The starting design was a 63-residue helical minibinder, modelled with its first and third helices lying against a type II toxin-antitoxin system HicA family toxin from Cyanobacteriota. All structures and binding outcomes here are computed predictions, with no experiment behind them.

Target sequence: MTASDDHKRIYQAIFENPPRADISWEQVLDLLRTCGVRLIENGGEDGQWIRVWCETRRANAILHRLEDQPCLSLLMVKAVRRFLITSGVQPPRNPNE

Starting design: MSKEEEESLAENIASTLGLPPGKRFLRRFEEVKKRAEEEGKSEFEMAKAIYKAFLEEKKKEEQ

Predicted starting complex, target first:
Amino acid sequence: MTASDDHKRIYQAIFENPPRADISWEQVLDLLRTCGVRLIENGGEDGQWIRVWCETRRANAILHRLEDQPCLSLLMVKAVRRFLITSGVQPPRNPNE
Amino acid sequence: MSKEEEESLAENIASTLGLPPGKRFLRRFEEVKKRAEEEGKSEFEMAKAIYKAFLEEKKKEEQ
Repeated sequence: MTASDDHKRIYQAIFENPPRADISWEQVLDLLRTCGVRLIENGGEDGQWIRVWCETRRANAILHRLEDQPCLSLLMVKAVRRFLITSGVQPPRNPNE
Repeated sequence: MSKEEEESLAENIASTLGLPPGKRFLRRFEEVKKRAEEEGKSEFEMAKAIYKAFLEEKKKEEQ
């Protein structure tokens, strides 16, 4: 019901096997911002590029959102998954866990 | 980008693409970085170029 619950759900979806193809770009980017990840977005002729990094863990990644693709490709799911593992960031804990 | 951030980026891309970690990809990283600096590209554009170069290496391995 809350934004925190949605972020936890998206976080869990990123780690499912087999990788899902229905994970929304906007929900993933929201999740990353909530985790304190820094993002810079840049558009170009081949779609949108998003640089993400976490200074405290020195984790760094570059993501590519193809034009007219609302969901992450399976490759981008892997990239986000790797970044979350390296950075160790997690969505804020729900006080009623 | 700091050297640690560059290494983290290279590692993320290589791991994502299923490429073996190691000196080969760091050298490729440095080659792409040097060319981007010669062309006056931003750090952001340099990161894009590295991703594309590693993706090309993945495609060659699959052939």

On the binder's first helix, Leu9 and Ile13 met the target's strand residue Ile62, while Ser15, Thr16 and Leu17 reached a target helix. From the binder's third helix, Phe44, Ala47 and Tyr51 also gathered around Ile62, and Lys48 and Lys52 rested on the target's Trp49. Binder residues Glu5 and Glu43 both formed salt bridges with the target's Arg51.

Round 1 tried E43L. My read on the prediction: probably no real difference in affinity. The binder gave up a salt bridge to the target's Arg51, and the new leucine touched the target's Ile62 instead. Nonpolar contact may have offset the lost charge pair. The starting design remained the current lead.

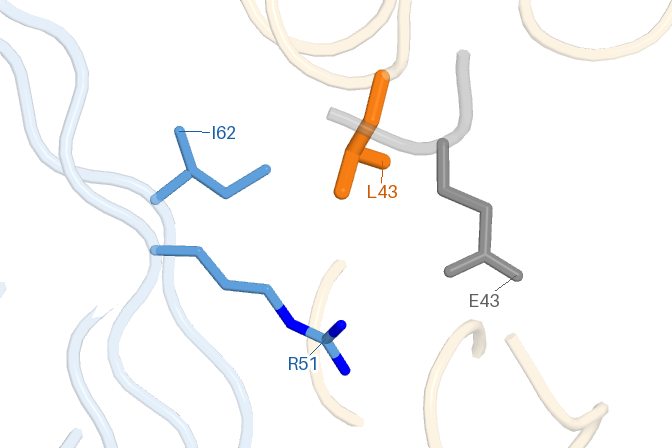
E43L beside the target's Arg51 and Ile62, with the old side chain in gray, the new one in orange and target residues in blue. Dashes in these pictures mark polar contacts in a single prediction; the text goes by what most predictions agree on, which may be fewer bonds.

Under round 2's L9A and L17F, predicted binding was far worse. The binder's Leu9 had covered target residues Asn60, Ala61 and Ile62, and its Leu17 had touched the target's Leu75. The variant could not be placed reliably. Alanine may have left a hollow, though the bulkier phenylalanine could also have contributed.

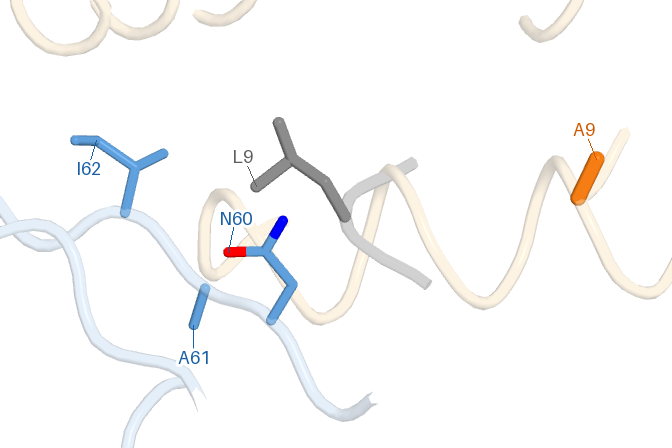
L9A overlaid on the earlier pose, with target residues Asn60, Ala61 and Ile62.

In round 3's variant, carrying S2N, L9Y, S15L and A47K, the modelled interaction was greatly weakened. No dependable pose emerged. Two nonpolar binder residues facing the target's Ile62 became larger, one of them charged, and Ser15 lost the hydroxyl that had hydrogen-bonded to the target's Arg82. Any of these could have hurt.

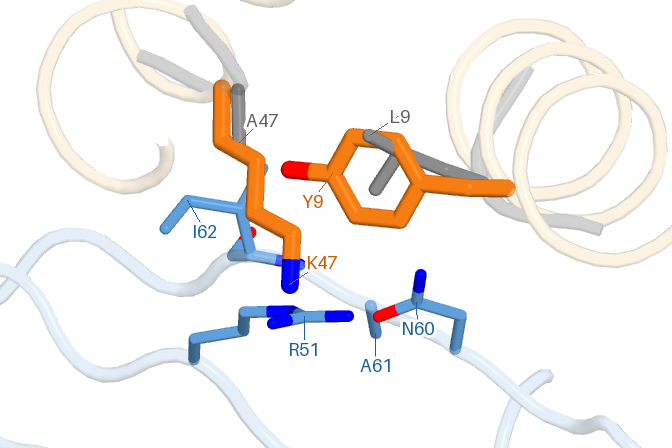
L9Y and A47K overlaid on the earlier pose, near target residues Arg51, Asn60, Ala61 and Ile62.

Round 4 paired S2T with L9W, and the prediction pointed to a loss in affinity. The binding arrangement was uncertain. Since the binder's Ser2 had only grazed the target's Arg58, I suspect tryptophan was too bulky for leucine's place on the strand.

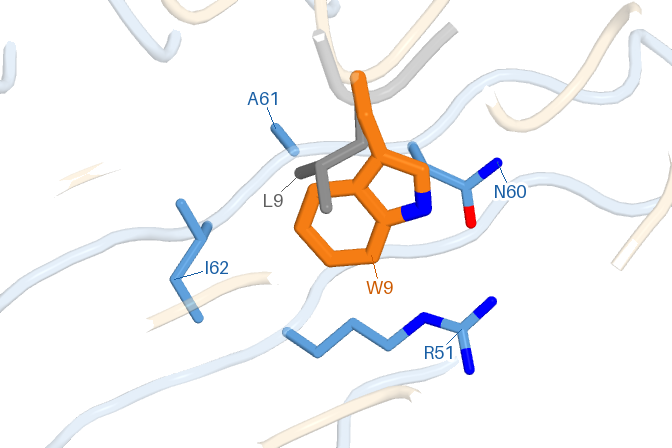
L9W with the target's Arg51, Asn60, Ala61 and Ile62.

With A47I and K48F in round 5, computed binding was far worse. The binder's Ala47 had sat against the target's Ile62, and its Lys48 along the target's Trp49. Both replacements added hydrophobic bulk that may not have fitted, although there was no trustworthy pose to check.

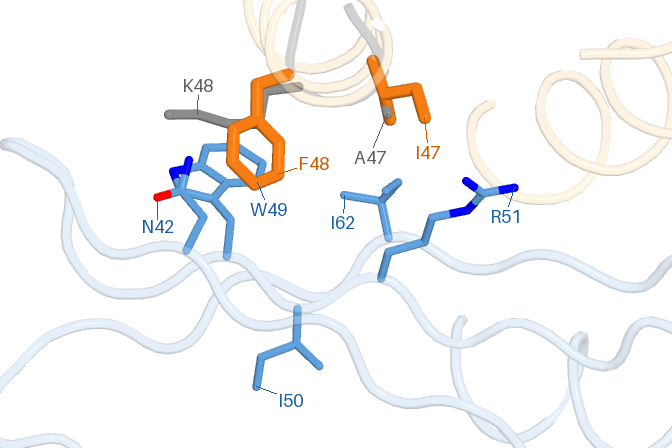
K48F and A47I among target residues including Trp49 and Ile62.

In round 6, with E5D, K48M, Y51I and K52L, the predicted interaction was sharply weakened. These substitutions altered three binder side chains around the target's Trp49, removed the charge paired with its Asp46 and shortened an acid that reached its Arg51. Without a reliable complex, the likely costs could not be separated.

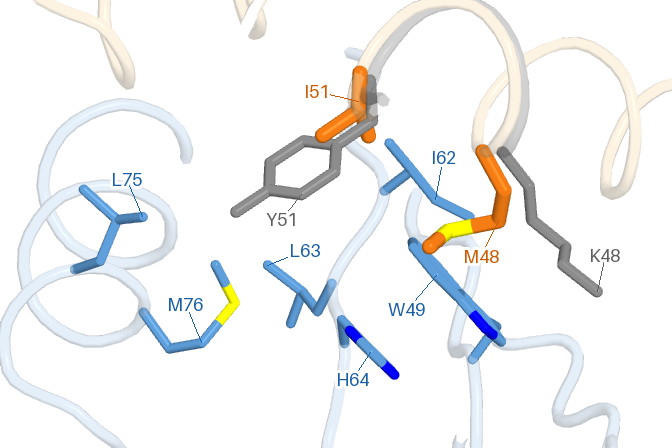
Y51I and K48M overlaid on the earlier pose, near target residues including Trp49, Ile62 and Met76.

Round 7 made a single substitution, F44L, which I read from the model as a probable gain in affinity. Leucine kept phenylalanine's contacts with target residues Ile40, Asn42, Trp49 and Arg51, dropped Ile50 and Ile62, and added Glu41. A smaller, more flexible hydrophobic group may have suited these strands better than a rigid ring. This became the current lead.

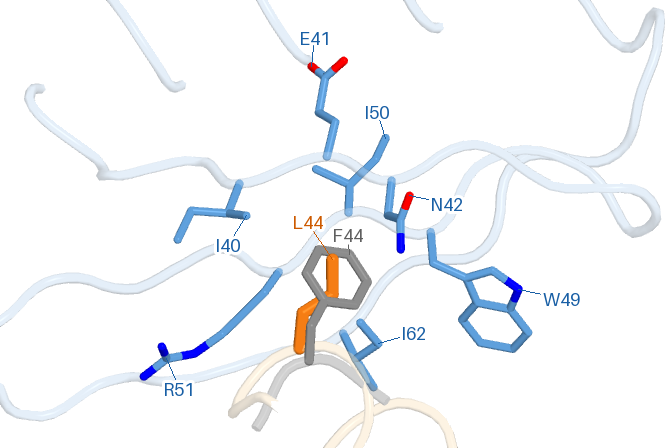
F44L against target residues including Ile40, Glu41, Asn42, Trp49 and Arg51.

Under round 8's S8F, E11L, S15R and Y51S, binding was predicted to be far worse. The binder's Ser8 had hydrogen-bonded to the backbone of the target's Asn60, and its Tyr51 had leaned on the target's Trp49 and Ile62. Crowding the first site and emptying the second were plausible problems, but the variant's placement was unresolved.

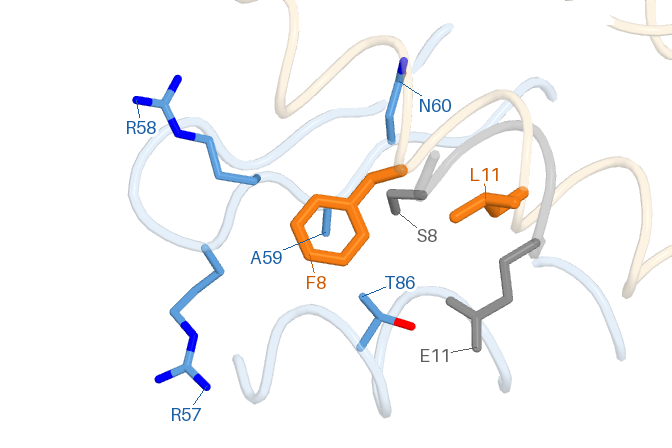
S8F and E11L overlaid on the earlier pose, with target residues Arg57 through Asn60 and Thr86.

In round 9's E43D and L44F variant, the modelled interaction was weakened. The restored phenylalanine missed the target's Glu41, the shorter Asp43 made no lasting contact, and the binder's Glu5 also lost its salt bridge. The target's Arg51 was thus left without either acidic partner, which may have added to the cost of undoing F44L.

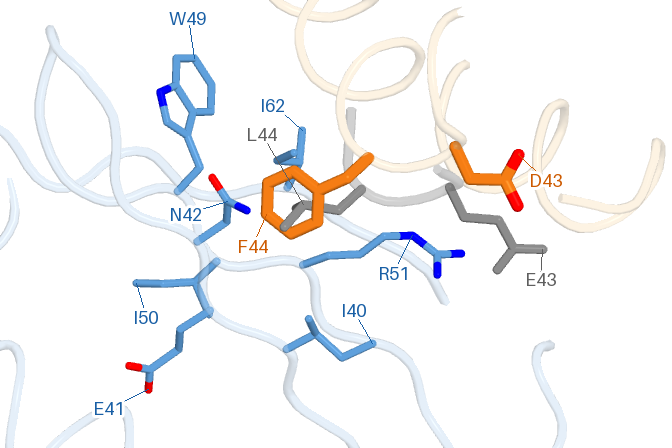
L44F and E43D with target residues including Ile40, Glu41, Trp49 and Arg51.

Round 10 tested I13Q alone, and the computed result was a large loss in affinity. The binder's Ile13 had touched the target's Ile62. Glutamine yielded no convincing pose, perhaps because its amide needed hydrogen-bond partners that this nonpolar spot could not supply.

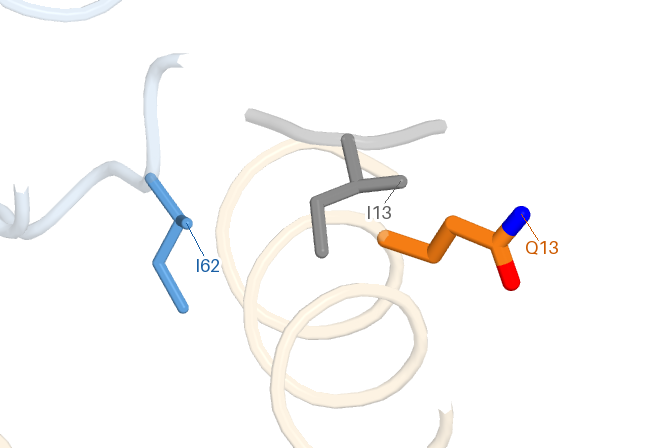
I13Q next to the target's Ile62.

With L19M and E43D in round 11, predicted binding was better. This time, next to Leu44, the binder's Asp43 kept the salt bridge to the target's Arg51 and also nestled against it. Met19, in a binder loop, had no consistent target contact. The snugger charge pair is a tempting explanation, but an indirect effect of methionine remains possible. Both substitutions were carried forward.

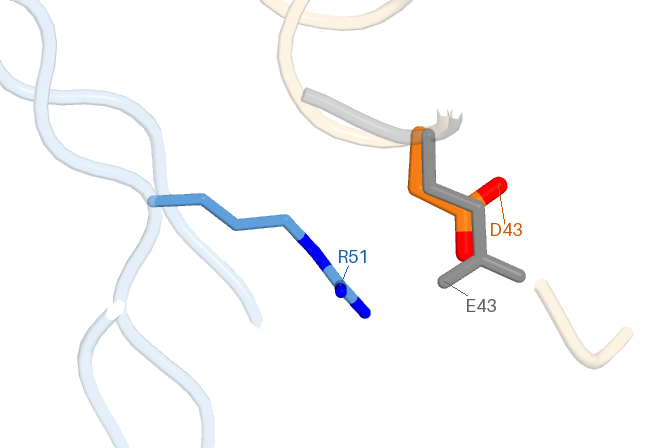
E43D beside the target's Arg51.

In round 12's E7K and S8N variant, the computed interaction was weakened. Binder position 7 stayed clear of the target. Asn8 kept serine's hydrogen bond to the backbone of the target's Asn60 and its contact with neighbouring Ala59, but binder positions 5 and 8 both stopped packing against Asn60, possibly loosening this edge.

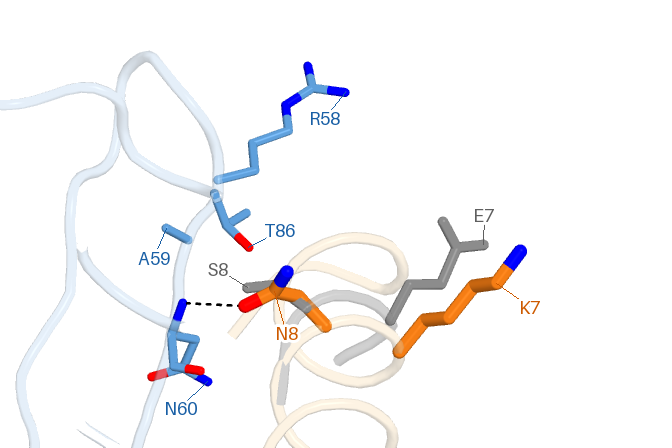
S8N and E7K near target residues Arg58, Ala59, Asn60 and Thr86.

Round 13 combined I13V, L17V, D43N and A47V, and my read on the prediction was a steep loss in affinity. The valines reshaped side chains that had met the target's Ile62 and Leu75, while asparagine removed a charge facing its Arg51. No credible pose showed which mattered most.

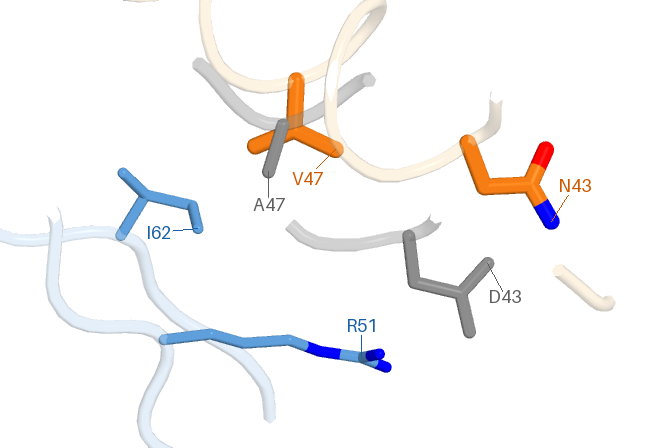
A47V and D43N with the target's Arg51 and Ile62.

Under round 14's D43W and A47V, modelled binding was far worse. Tryptophan could not replace the salt bridge to the target's Arg51, and valine may have crowded its Ile62, though the geometry was uncertain. Every variant enlarging the binder's Ala47 had fared badly, but always with other substitutions present.

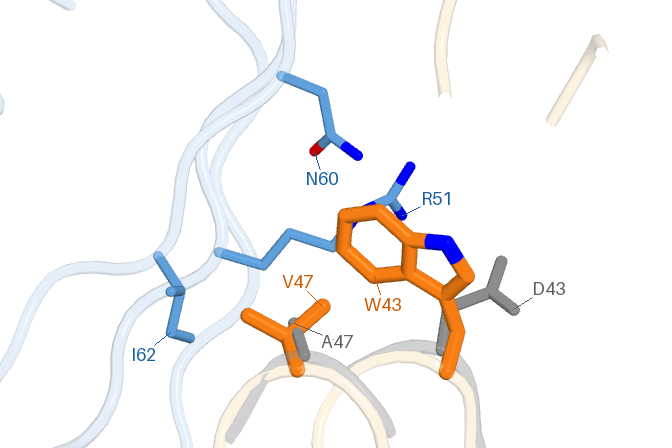
D43W and A47V overlaid on the earlier pose, with target residues Arg51, Asn60 and Ile62.

In round 15, with K3E and S8N, the predicted interaction was weakened. Binder position 3 made no regular target contact in either form. As in round 12, packing around the target's Asn60 thinned, and here the binder's Glu5 also lost its salt bridge to the target's Arg51. Contacts gained elsewhere apparently did not compensate.

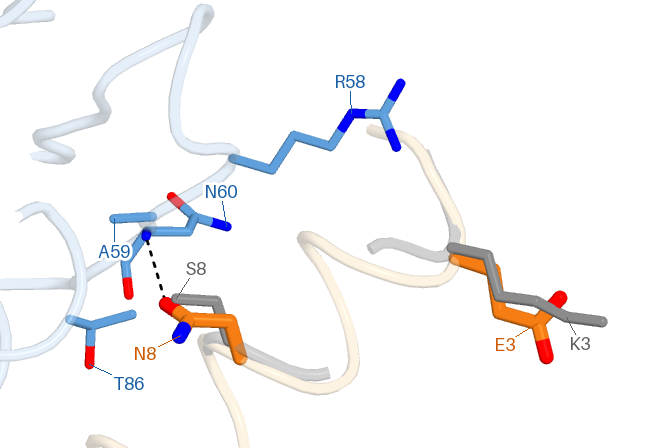
S8N and K3E near target residues Arg58, Ala59, Asn60 and Thr86.

Round 16 brought F54L and E61M, with a predicted gain in affinity. Neither position on the binder's third helix held a target contact before or after. Elsewhere, the binder's Ser15 gained a hydrogen bond to the target's Arg82, and its Leu17 left the target's Leu75. The contacts did not really explain the gain, but this became the current lead.

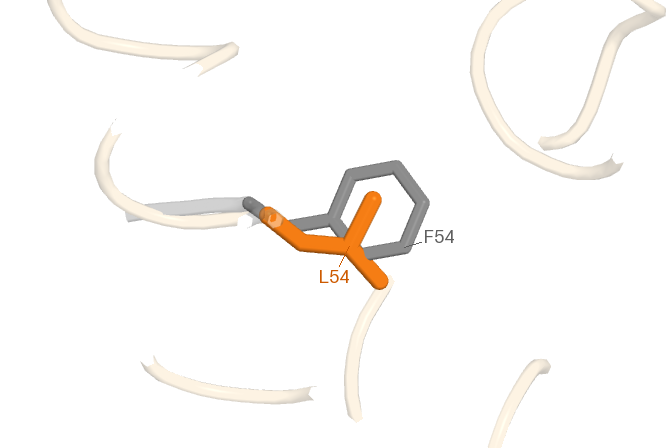
F54L on the binder, with no target residue near enough to draw.

With E7K, S8N, K23P and E57L in round 17, computed binding was better. Of these binder positions, only 8 engaged the target. Where serine had met target residues Ala59 and Asn60, asparagine now hydrogen-bonded to the loop backbone at Arg57 and Arg58 and touched Thr86. Because E7K and S8N had fared worse in round 12, the other new substitutions, or those inherited from round 16, may have enabled this arrangement or helped independently. All four were kept.

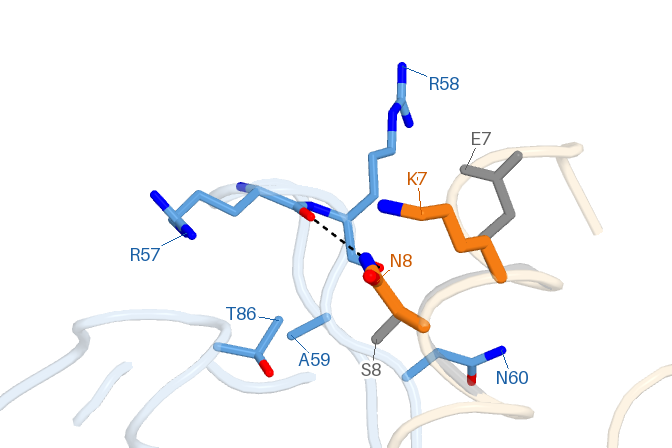
S8N and E7K with target residues Arg57 through Asn60 and Thr86.

In round 18's E5D and K52M variant, the modelled interaction was weakened. The binder's shorter Asp5 traded the salt bridge with the target's Arg51 for one with Arg58, plus a hydrogen bond to Trp53. The binder's Met52 still lay on the target's Trp49 but could not pair with Asp46. The original charge pairs seemed to be worth more than their replacements.

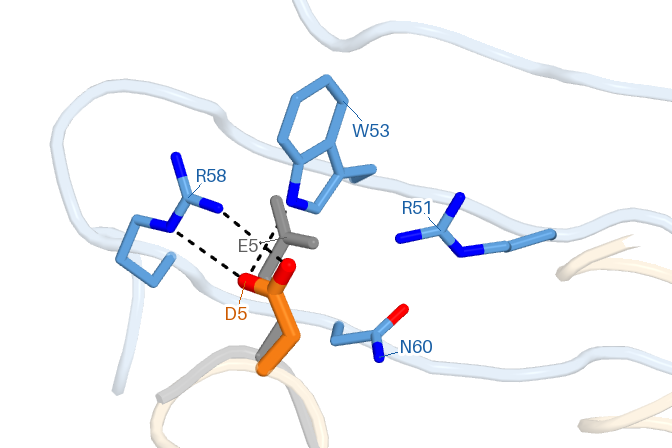
E5D among the target's Arg51, Trp53, Arg58 and Asn60.

Round 19 tried E4Q, E6D, L44R and K48E, and the prediction was a large loss in affinity. Arginine put a positive charge where leucine had touched the target's Ile40, Trp49 and Arg51, while K48E reversed a charge beside Trp49. Repulsion from Arg51 was plausible, but no reliable pose supported a firm explanation.

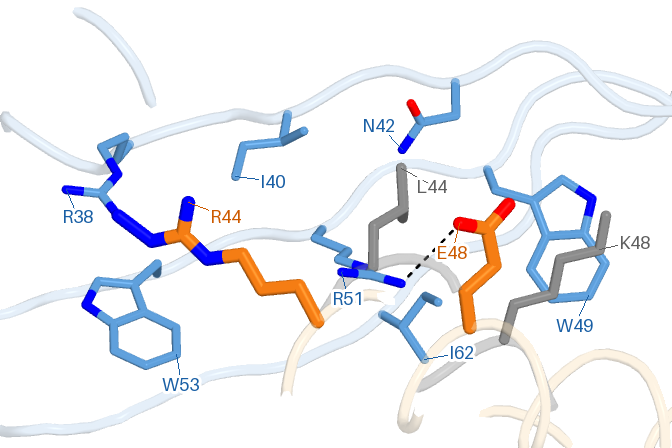
L44R and K48E with target residues including Ile40, Asn42, Trp49 and Arg51.

The best design overall came from round 17. It carried E7K, S8N, L19M, K23P, E43D, F44L, F54L, E57L and E61M, had a confidently modelled interface and was predicted to bind far better than the start.

Final design: MSKEEEKNLAENIASTLGMPPGPRFLRRFEEVKKRAEEEGKSDLEMAKAIYKALLELKKKMEQ

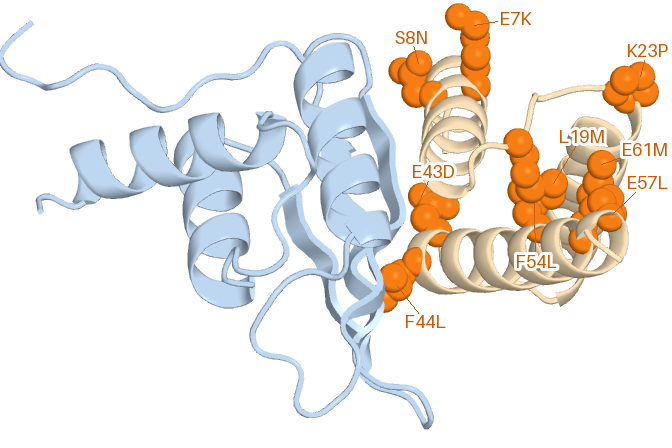
The final complex, with the target in pale blue, the binder in pale orange and side chains that differ from the start as orange spheres.

For this target, the predictions favor a closely fitted nonpolar centre. The binder's Leu9, Ile13, Ala47 and Tyr51 surround the target's Ile62, and leucine is preferred to phenylalanine at binder position 44, against the target's Ile40 and Trp49. Around that centre they favor complementary charges: binder Glu5 and Asp43 for the target's Arg51, and lysines at binder positions 48 and 52 lying along the target's Trp49, the latter reaching Asp46. Polar binder residues Glu11, Asn12, Ser15 and Thr16 face the target helix around Ala79 and Arg82. Binder position 8 suits a compact side chain that can hydrogen-bond to the target backbone, with asparagine favored only in some company.

The predictions argue most directly against a polar glutamine at binder position 13. With less certainty, since the substitutions came in groups, they also discourage shrinking or enlarging Leu9, adding bulk at Ala47, trimming Tyr51, placing a positive charge at position 44 and stripping the target's Arg51 of its acidic partners.